The binder covered a patch of β-strands and adjoining loops on YfaZ, from Pseudomonadota, where nonpolar side chains lay among charged and polar ones. All structures and binding outcomes here were predicted by computation, not measured.

Target sequence: MLRKILAISLMSVATLSSADTLDIGLSNTTAQFKYGVASGLAGKSEMYAELMYNDKNSIIGGVGLLVANDEMNVPGLTIGVGGKAVVAIIKETPARNKASAIALGAQVRYELPSERRLAFAGELYLAPKIITYGDADRYQQYGARAEFSISPQVQVYGGYRKTWFVLKNTSTEAVLINGPHLGVQLSF

Starting nanobody (VHH) sequence: DVQLVESGGGLVQPGGSLRLSCAASGFTFSDYAMGWFRQAPGKEREFIGAISWDGDWTFYAISEKGRFTISRDNSKNTLYLQMNSLRPEDTAVYYCAKIFRGFRYNPLRADYWGQGTLVTVSS

Computed backbone of the complex, before any changes:
């Protein structure tokens, strides 16, 4: 029953989907997953769900929207702004912490004009105290990666990401992700 | 304004061939991947294939493998679709599409479409 329900759901999504991506990133200490779908909300956009897990058994998951503009009169350049809602179970400190945030951010992606299989991407997300909830006062994430297209549907990448909360009571940082990673993105 | 104008459609007998063209304007053609889609009467628009900005990579739907060839001429801002061994099931309106570059490249993601050109395959 469950496998048939999952198969029907996947077939339904595939028949109604307007372009999907699956992104899997790994490091020594983290696993990161992102599933994105094309969207028309607020213009040319992507809706996505993400899940990150680390070696301290902390989990952060989220859903977001990213509105993009690739018509900047700079060959290969895409810029975008968006937001995401994240929830986390934080185990980086002796006391267990739970937090959520509504983060706003920007992303940039640049395909090298002389070799468009090679791209560089950056991201920045911030949630100040007023839109961070639970045991934390702030959420921040930034990262950069270099991407290489093996085929039109398969990209591999290497990059760096830092994702952390600033905790309420001590203003200490709970760093969930900090370091280099490798990954693959599949498009379908 | 982005404009995509398809041409070359018409009536052809089964087993025949047609070459469709798409004239592009209003954007830097050589900066974007391009795609072909079609819509048969009463059906959803379906993906045929896409070609990278420089023409080096092509990607086709599995059902169209071997019969259709996509090419482009960046000096003429023109996208082409060569269709061979045509069947009555290929009867549809054929659309040229500009592929959205985005943050997560996907050759199925189109942001602009042409008006279409009708291809009818019948005896």
């Amino acid at each position: 029953m469950l496998r048939k329900i999952l198969a029907i759901s996947l077939m339904s999504v595939a028949t109604l989907s307007s372009a999907d991506t699956l992104d899997i990133g790994l490091s020594n200490t983290t696993a990161q997953f992102k599933y994105g779908v094309a969207s028309g909300l607020a213009g040319k956009s992507e809706m996505y769900a993400e899940l990150m897990y680390n070696d301290k058994n902390s989990i952060i998951g989220g859903v977001g929207l990213l509105v993009a503009n690739d018509e900047m009169n700079v060959p290969g350049l895409t810029i975008g702004v968006g937001g995401k809602a994240v929830v986390a179970i934080i185990k980086e400190t002796p006391a267990r912490n739970k937090a959520s945030a509504i983060a706003l951010g920007a992303q940039v992606r640049y395909e090298l004009p002389s070799e468009r299989r090679l791209a560089f991407a950056g991201e920045l997300y911030l949630a100040p105290k007023i839109i961070t909830y639970g045991d934390a006062d702030r959420y921040q994430q930034y990262g950069a990666r270099a991407e290489f297209s093996i085929s039109p549907q398969v990209q591999v990448y290497g990059g760096y990401r830092k994702t952390w909360f600033v905790l309420k009571n001590t203003s200490t940082e709970a760093v969930l992700i900090n370091g280099p990673h490798l990954g693959v993105q599949l498009s379908f | 304004d982005v404009q995509l104008v398809e041409s070359g459609g018409g009536l052809v007998q089964p087993g025949g061939s047609l070459r469709l063209s798409c004239a592009a304007s209003g954007f830097t053609f050589s900066d974007y991947a391009m795609g072909w889609f079609r819509q048969a009467p009463g059906k959803e628009r379906e993906f045929i294939g896409a070609i990278s900005w420089d023409g080096d990579w092509t990607f086709y739907a599995i059902s169209e493998k071997g019969r259709f060839t996509i090419s482009r001429d960046n000096s003429k801002n023109t996208l082409y679709l060569q269709m061979n061994s045509l069947r009555p099931e290929d009867t549809a309106v054929y659309y040229c599409a500009k592929i959205f570059r985005g943050f997560r490249y996907n050759p199925l993601r189109a942001d602009y479409w042409g008006q279409g050109t009708l291809v009818t395959v019948s005896s």

Numbering is sequential along each chain and follows no antibody scheme. The nanobody's CDR3 lay across the strands, CDR1 met the target loop around D70 and P75, and CDR2 reached target R116 and P152. Each variant was compared with the parent sequence, the best design up to that point.

## Variant 1: Y105L and L108F

In CDR3, Y105 rested on target P152 and made a backbone hydrogen bond to S187, while L108 touched target F188. Substituting both left predicted binding about the same, and the parent sequence was kept. L105 met target R109 and Q155 and bonded through its backbone to Q185 and S187, and F108 added target Q153, with no evident net benefit.

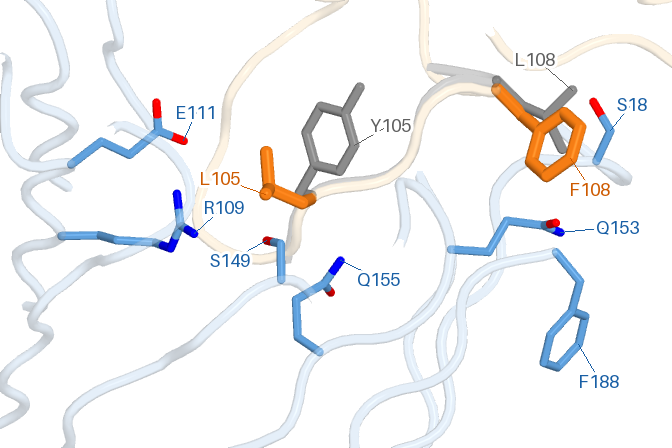
Y105L and L108F near target R109, Q153, Q155 and F188, with old side chains gray, new ones orange and target residues blue. Only one of the repeated predictions is pictured each time, with dashes for its possible hydrogen bonds; the text counts only contacts that most of the models share.

## Variant 2: Y105P

The same tyrosine, lying against target P152, became proline. This variant was a better predicted binder and became the parent sequence. P105 leaned on target R109 and kept the backbone bond to S187, while binder Y112 gained a hydrogen bond to target K44. Proline restricts the backbone and may have steadied CDR3 in its bound shape.

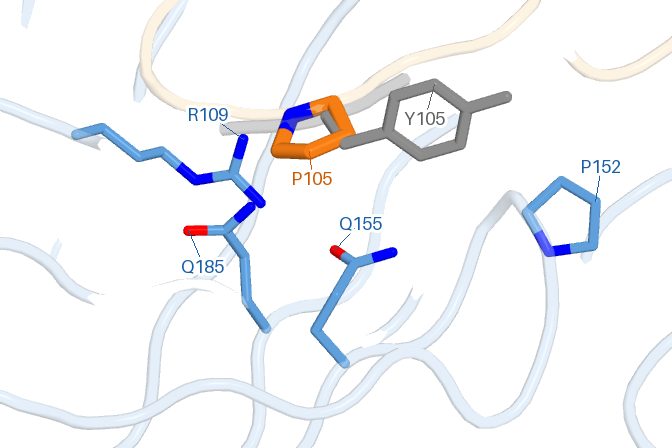
Y105P beside target R109, P152, Q155 and Q185.

## Variant 3: Y32H

Y32 in CDR1 lay against target D70 and hydrogen-bonded to its backbone. The histidine variant ranked about the same and was not retained. H32 still touched D70 but lost the bond, while binder K98 gained a salt bridge to that aspartate. Gains and losses may have balanced.

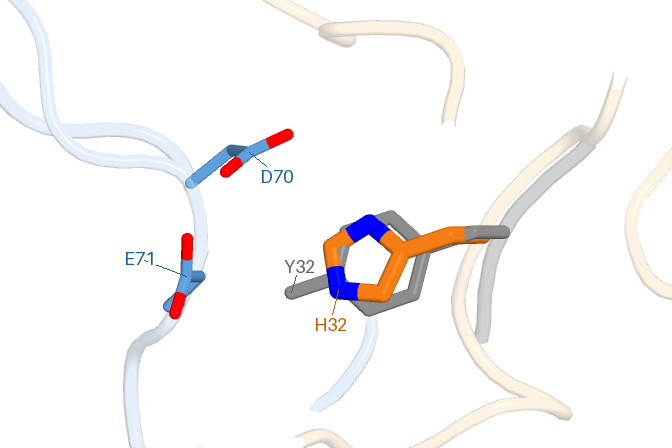
Y32H next to target D70 and E71.

## Variant 4: W57S and F103L

W57 in CDR2 covered target R117 and S149 through P152, while F103 in CDR3 sat on a strand patch including target L66, A68, T78 and V108. The pair of substitutions ranked better, and both were carried forward. S57 had no lasting contact, and L103 kept most of the patch, giving up target I79 and G80. The large rings were apparently dispensable, but the contacts did not explain the gain, and neither substitution was tested alone.

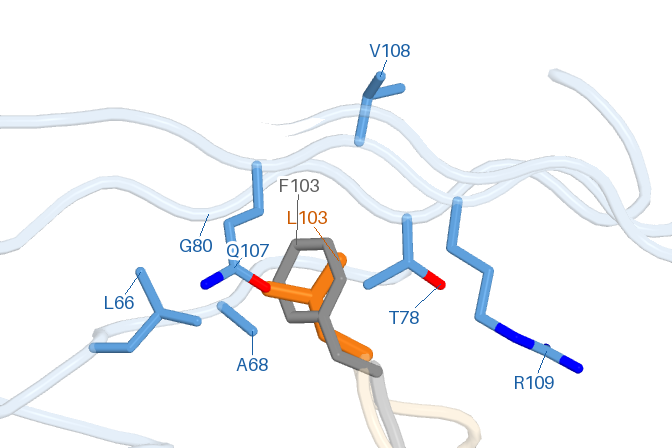
F103L among target L66, A68, T78, Q107 and V108.

## Variant 5: F100H

Histidine replaced F100, a CDR3 residue nestled against target K44, A68 and D70. The substitution was predicted to weaken binding and was dropped. H100 made no consistent contact, and neighboring binder R101 lost part of its hold on target D70. The smaller, more polar ring probably filled this site less well.

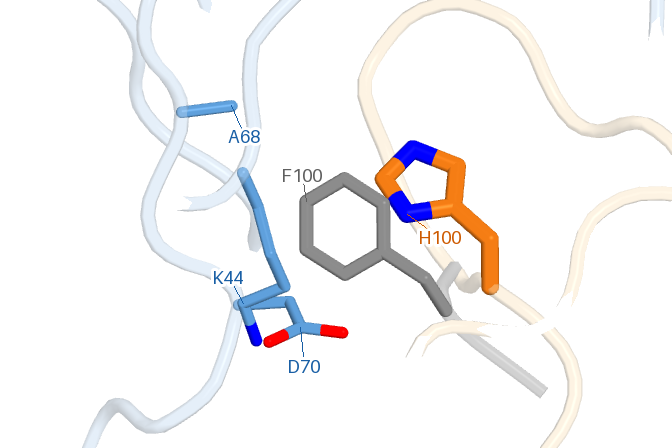
F100H with target K44, A68 and D70.

## Variant 6: L103F and P105Y

L103, on the patch around target L66, and P105, against target R109, reverted to their starting residues. The result was a far poorer predicted binder, so leucine and proline stayed. Both rings recovered their earlier contacts, but binder N106 lost a hydrogen bond to the backbone of target F188. Given variant 2, losing proline likely contributed, though the share due to position 103 was unresolved.

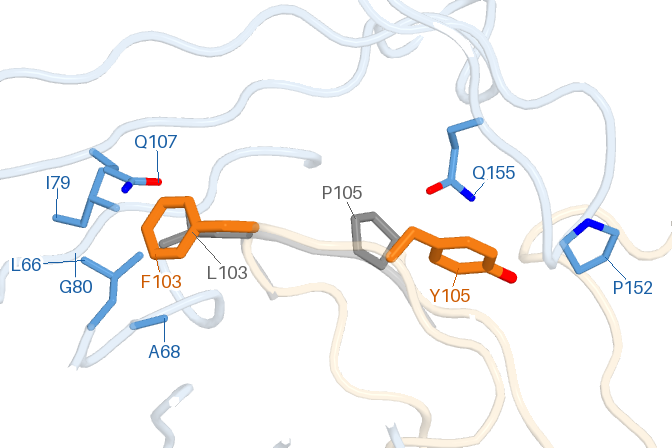
L103F and P105Y near target L66, A68, Q107 and P152.

## Variant 7: D31T and Y32F

In CDR1, D31 touched target P75, bonded to the G76 backbone and formed a salt bridge with R116, while Y32 bonded to the backbone of target D70. With both substituted, the variant ranked worse and was set aside. T31 only grazed P75 and R116, and F32 touched D70 without bonding. Removing the charge, the tyrosine hydroxyl or both may have loosened CDR1.

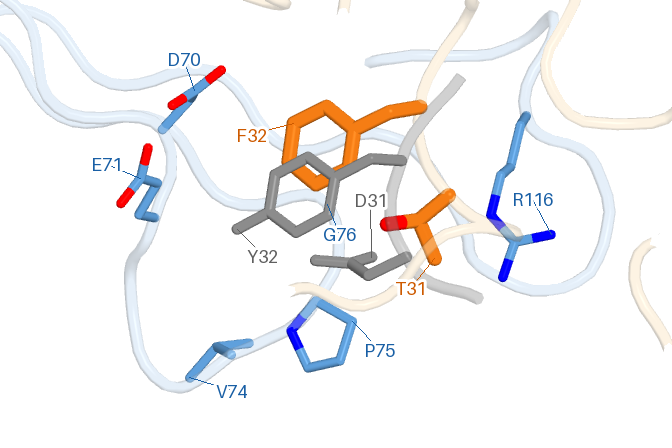
D31T and Y32F beside target D70, P75, G76 and R116.

## Variant 8: Y32H and R104F

Y32, bonded to the target D70 backbone, changed together with R104 in CDR3, which formed salt bridges with target D23 and E46 but lay near the positive K34. Together the substitutions were predicted to strengthen binding, and both entered the parent sequence.

F104 spread over target T21, K34, G36, E46, Y48 and L66. H32 hydrogen-bonded to target D70 and E71, and binder T28 also bonded to E71. Phenylalanine plausibly relieved charge repulsion and added nonpolar packing. Y32H alone had been neutral, but it made different contacts here, so either substitution could have contributed.

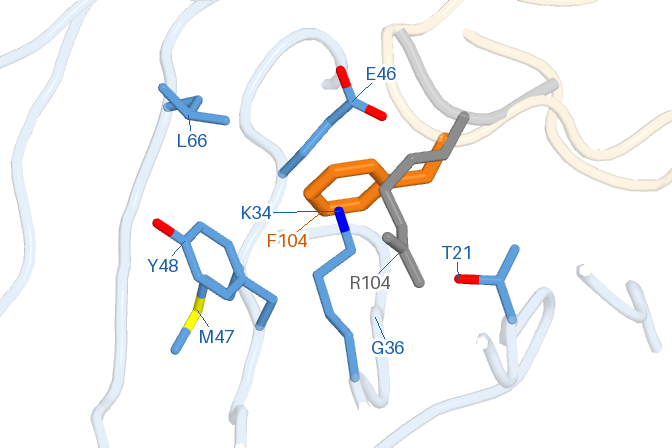
R104F among target T21, K34, E46, Y48 and L66.

## Variant 9: T28D and F100Y

T28 in CDR1 hydrogen-bonded to target E71, and F100 lay against target K44, E46, A68 and D70. Changing both gave a poorer predicted binder, which was not kept. D28 drifted out of contact, and binder H32 lost its bonds to D70 and E71. Y100 bonded to E46 but left A68. Repulsion between D28 and the acidic loop, or a poorly accommodated hydroxyl at 100, could explain the decline.

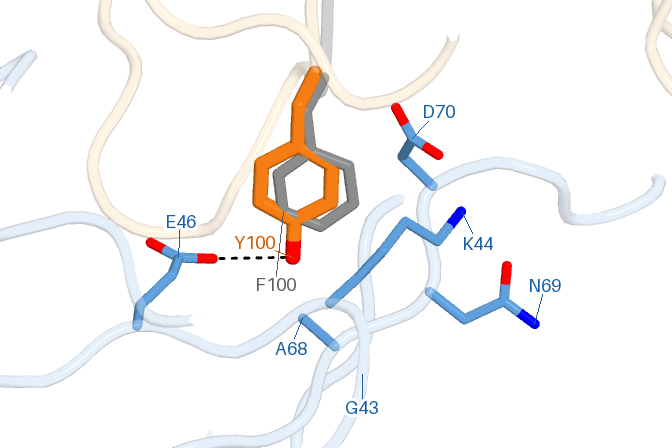
F100Y beside target K44, E46, A68 and D70.

## Variant 10: H32Y and F100M

H32, bonded to target D70 and E71, returned to tyrosine, and methionine replaced F100 beside target K44 and A68. This variant ranked far worse, and the parent sequence stood. The binder could not be placed reliably, leaving no contacts to interpret. A flexible chain may have been a poor stand-in for the ring at 100, but its effect was not isolated.

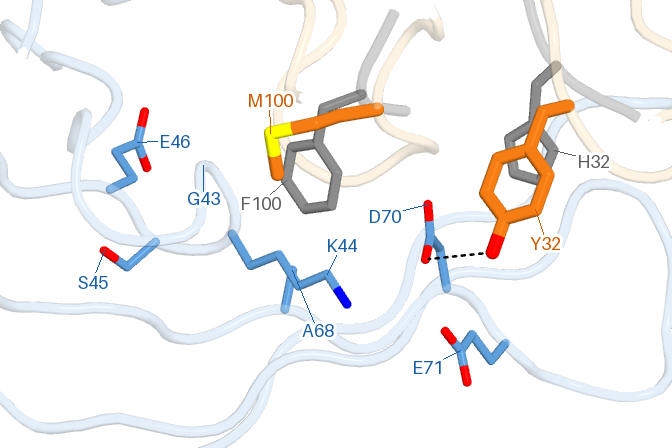
F100M and H32Y with target K44, A68, D70 and E71.

## Variant 11: F100E and Y112L

F100 and Y112 in CDR3 both touched target K44, with F100 also against E46, A68 and D70. Their replacement was predicted to weaken binding greatly and was discarded. No dependable binding geometry emerged. Glutamate near target E46 and D70 may have been repelled, although losing Y112 could also have mattered.

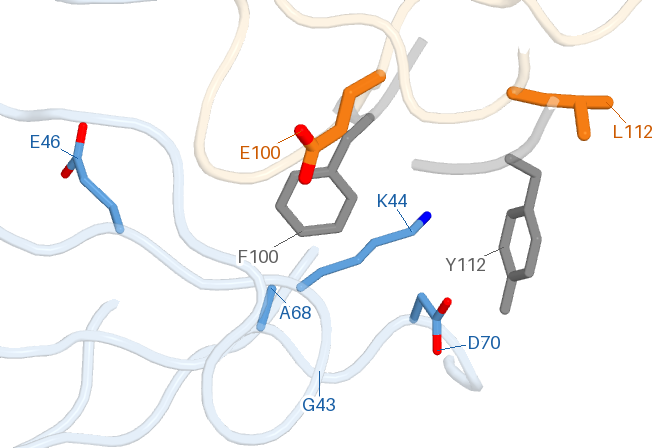
F100E and Y112L near target K44, E46, A68 and D70.

## Variant 12: D111P

In the parent sequence, D111 near the end of CDR3 merely sat close to the like-charged target D70. Proline there made a far poorer predicted binder, so aspartate remained. The binder's placement became uncertain. Proline lacks a backbone NH and may have distorted the base of the loop, outweighing any relief of repulsion.

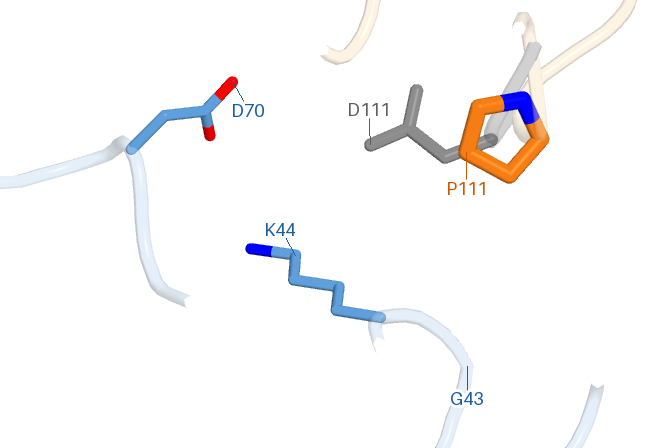
D111P near target G43, K44 and D70.

## Variant 13: H32N

Asparagine replaced H32, which both touched and hydrogen-bonded to target D70 and E71. The variant ranked far worse and was not adopted. N32 held no stable contact, and binder T28 lost its bonds to E71. Although also polar, asparagine probably lacked the reach or ring shape needed to seat CDR1 on this loop.

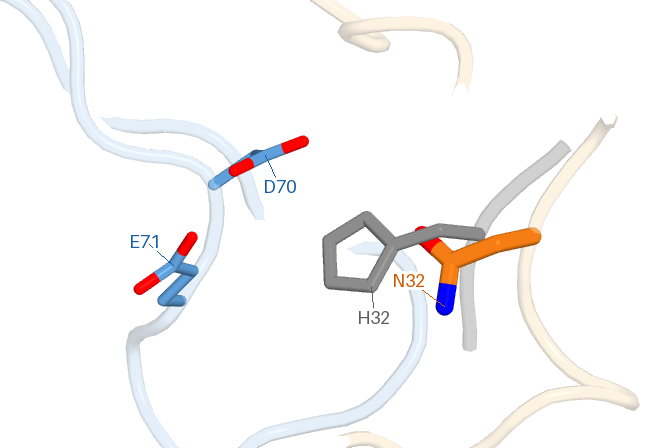
H32N next to target D70 and E71.

## Variant 14: F104L

F104 covered target T21, K34, G36, E46, Y48 and L66. Leucine made little difference to predicted binding, and phenylalanine was retained. L104 touched only E46 and Y48 but preserved the backbone bond to E46, while binder L103 gained target G80 and R109. A smaller nonpolar side chain apparently sufficed, perhaps helped by its neighbor.

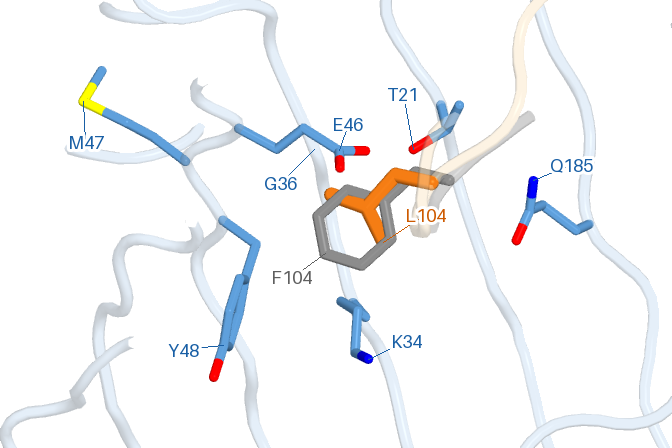
F104L among target T21, K34, E46 and Y48.

## Variant 15: D54F and F100K

D54 in CDR2 formed a salt bridge with target R116, and F100 occupied its site among target K44, E46, A68 and D70. The double substitution ranked far worse and was rejected. F54 lay on target P113 and R116 without the salt bridge, and K100 touched only E46. Lost charge pairing and lost packing at 100 were both plausible causes.

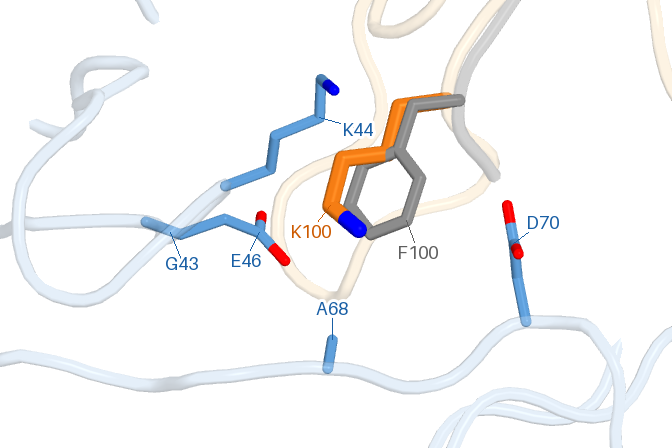
F100K with target K44, E46, A68 and D70.

## The final design and what the target favored

Variant 8 was the best design overall. It carried Y32H, W57S, F103L, R104F and Y105P, ranked far better than the starting nanobody, and had a confidently predicted interface.

Final sequence: DVQLVESGGGLVQPGGSLRLSCAASGFTFSDHAMGWFRQAPGKEREFIGAISWDGDSTFYAISEKGRFTISRDNSKNTLYLQMNSLRPEDTAVYYCAKIFRGLFPNPLRADYWGQGTLVTVSS

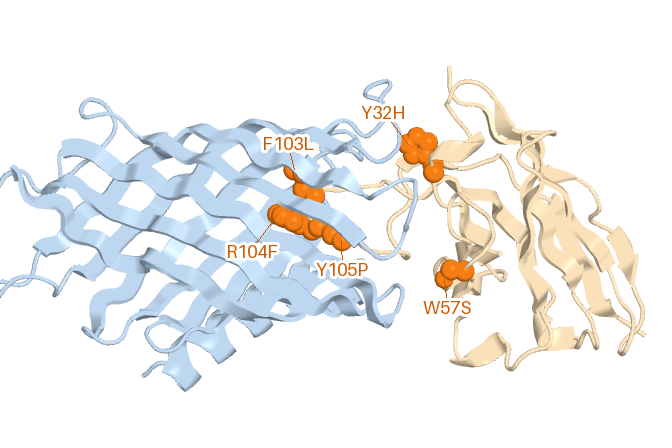
The final complex, with the target pale blue, the binder pale orange and side chains that differ from the start as orange spheres.

The predictions favored a CDR3 that laid nonpolar side chains across the target's strands. That meant phenylalanine at binder position 100 against target K44 and A68, leucine at 103 on the patch around target L66, phenylalanine or leucine at 104 beside target Y48, and proline at 105. Binder R101, N106 and R109 supplied hydrogen bonds around this core but were never varied.

In CDR1, the favored arrangement had H32 and T28 bonding to the acidic target loop at D70 and E71, with binder D31 beside target P75. CDR2 did not need a large ring at 57.

The predictions argued against asparagine at 32, proline at 111 and replacing F100. Every variant lacking that phenylalanine ranked worse, although only histidine was tested alone. Evidence from paired substitutions also suggested avoiding an acid at 28, the joint change to T31 and F32, and loss of the salt bridge between binder D54 and target R116.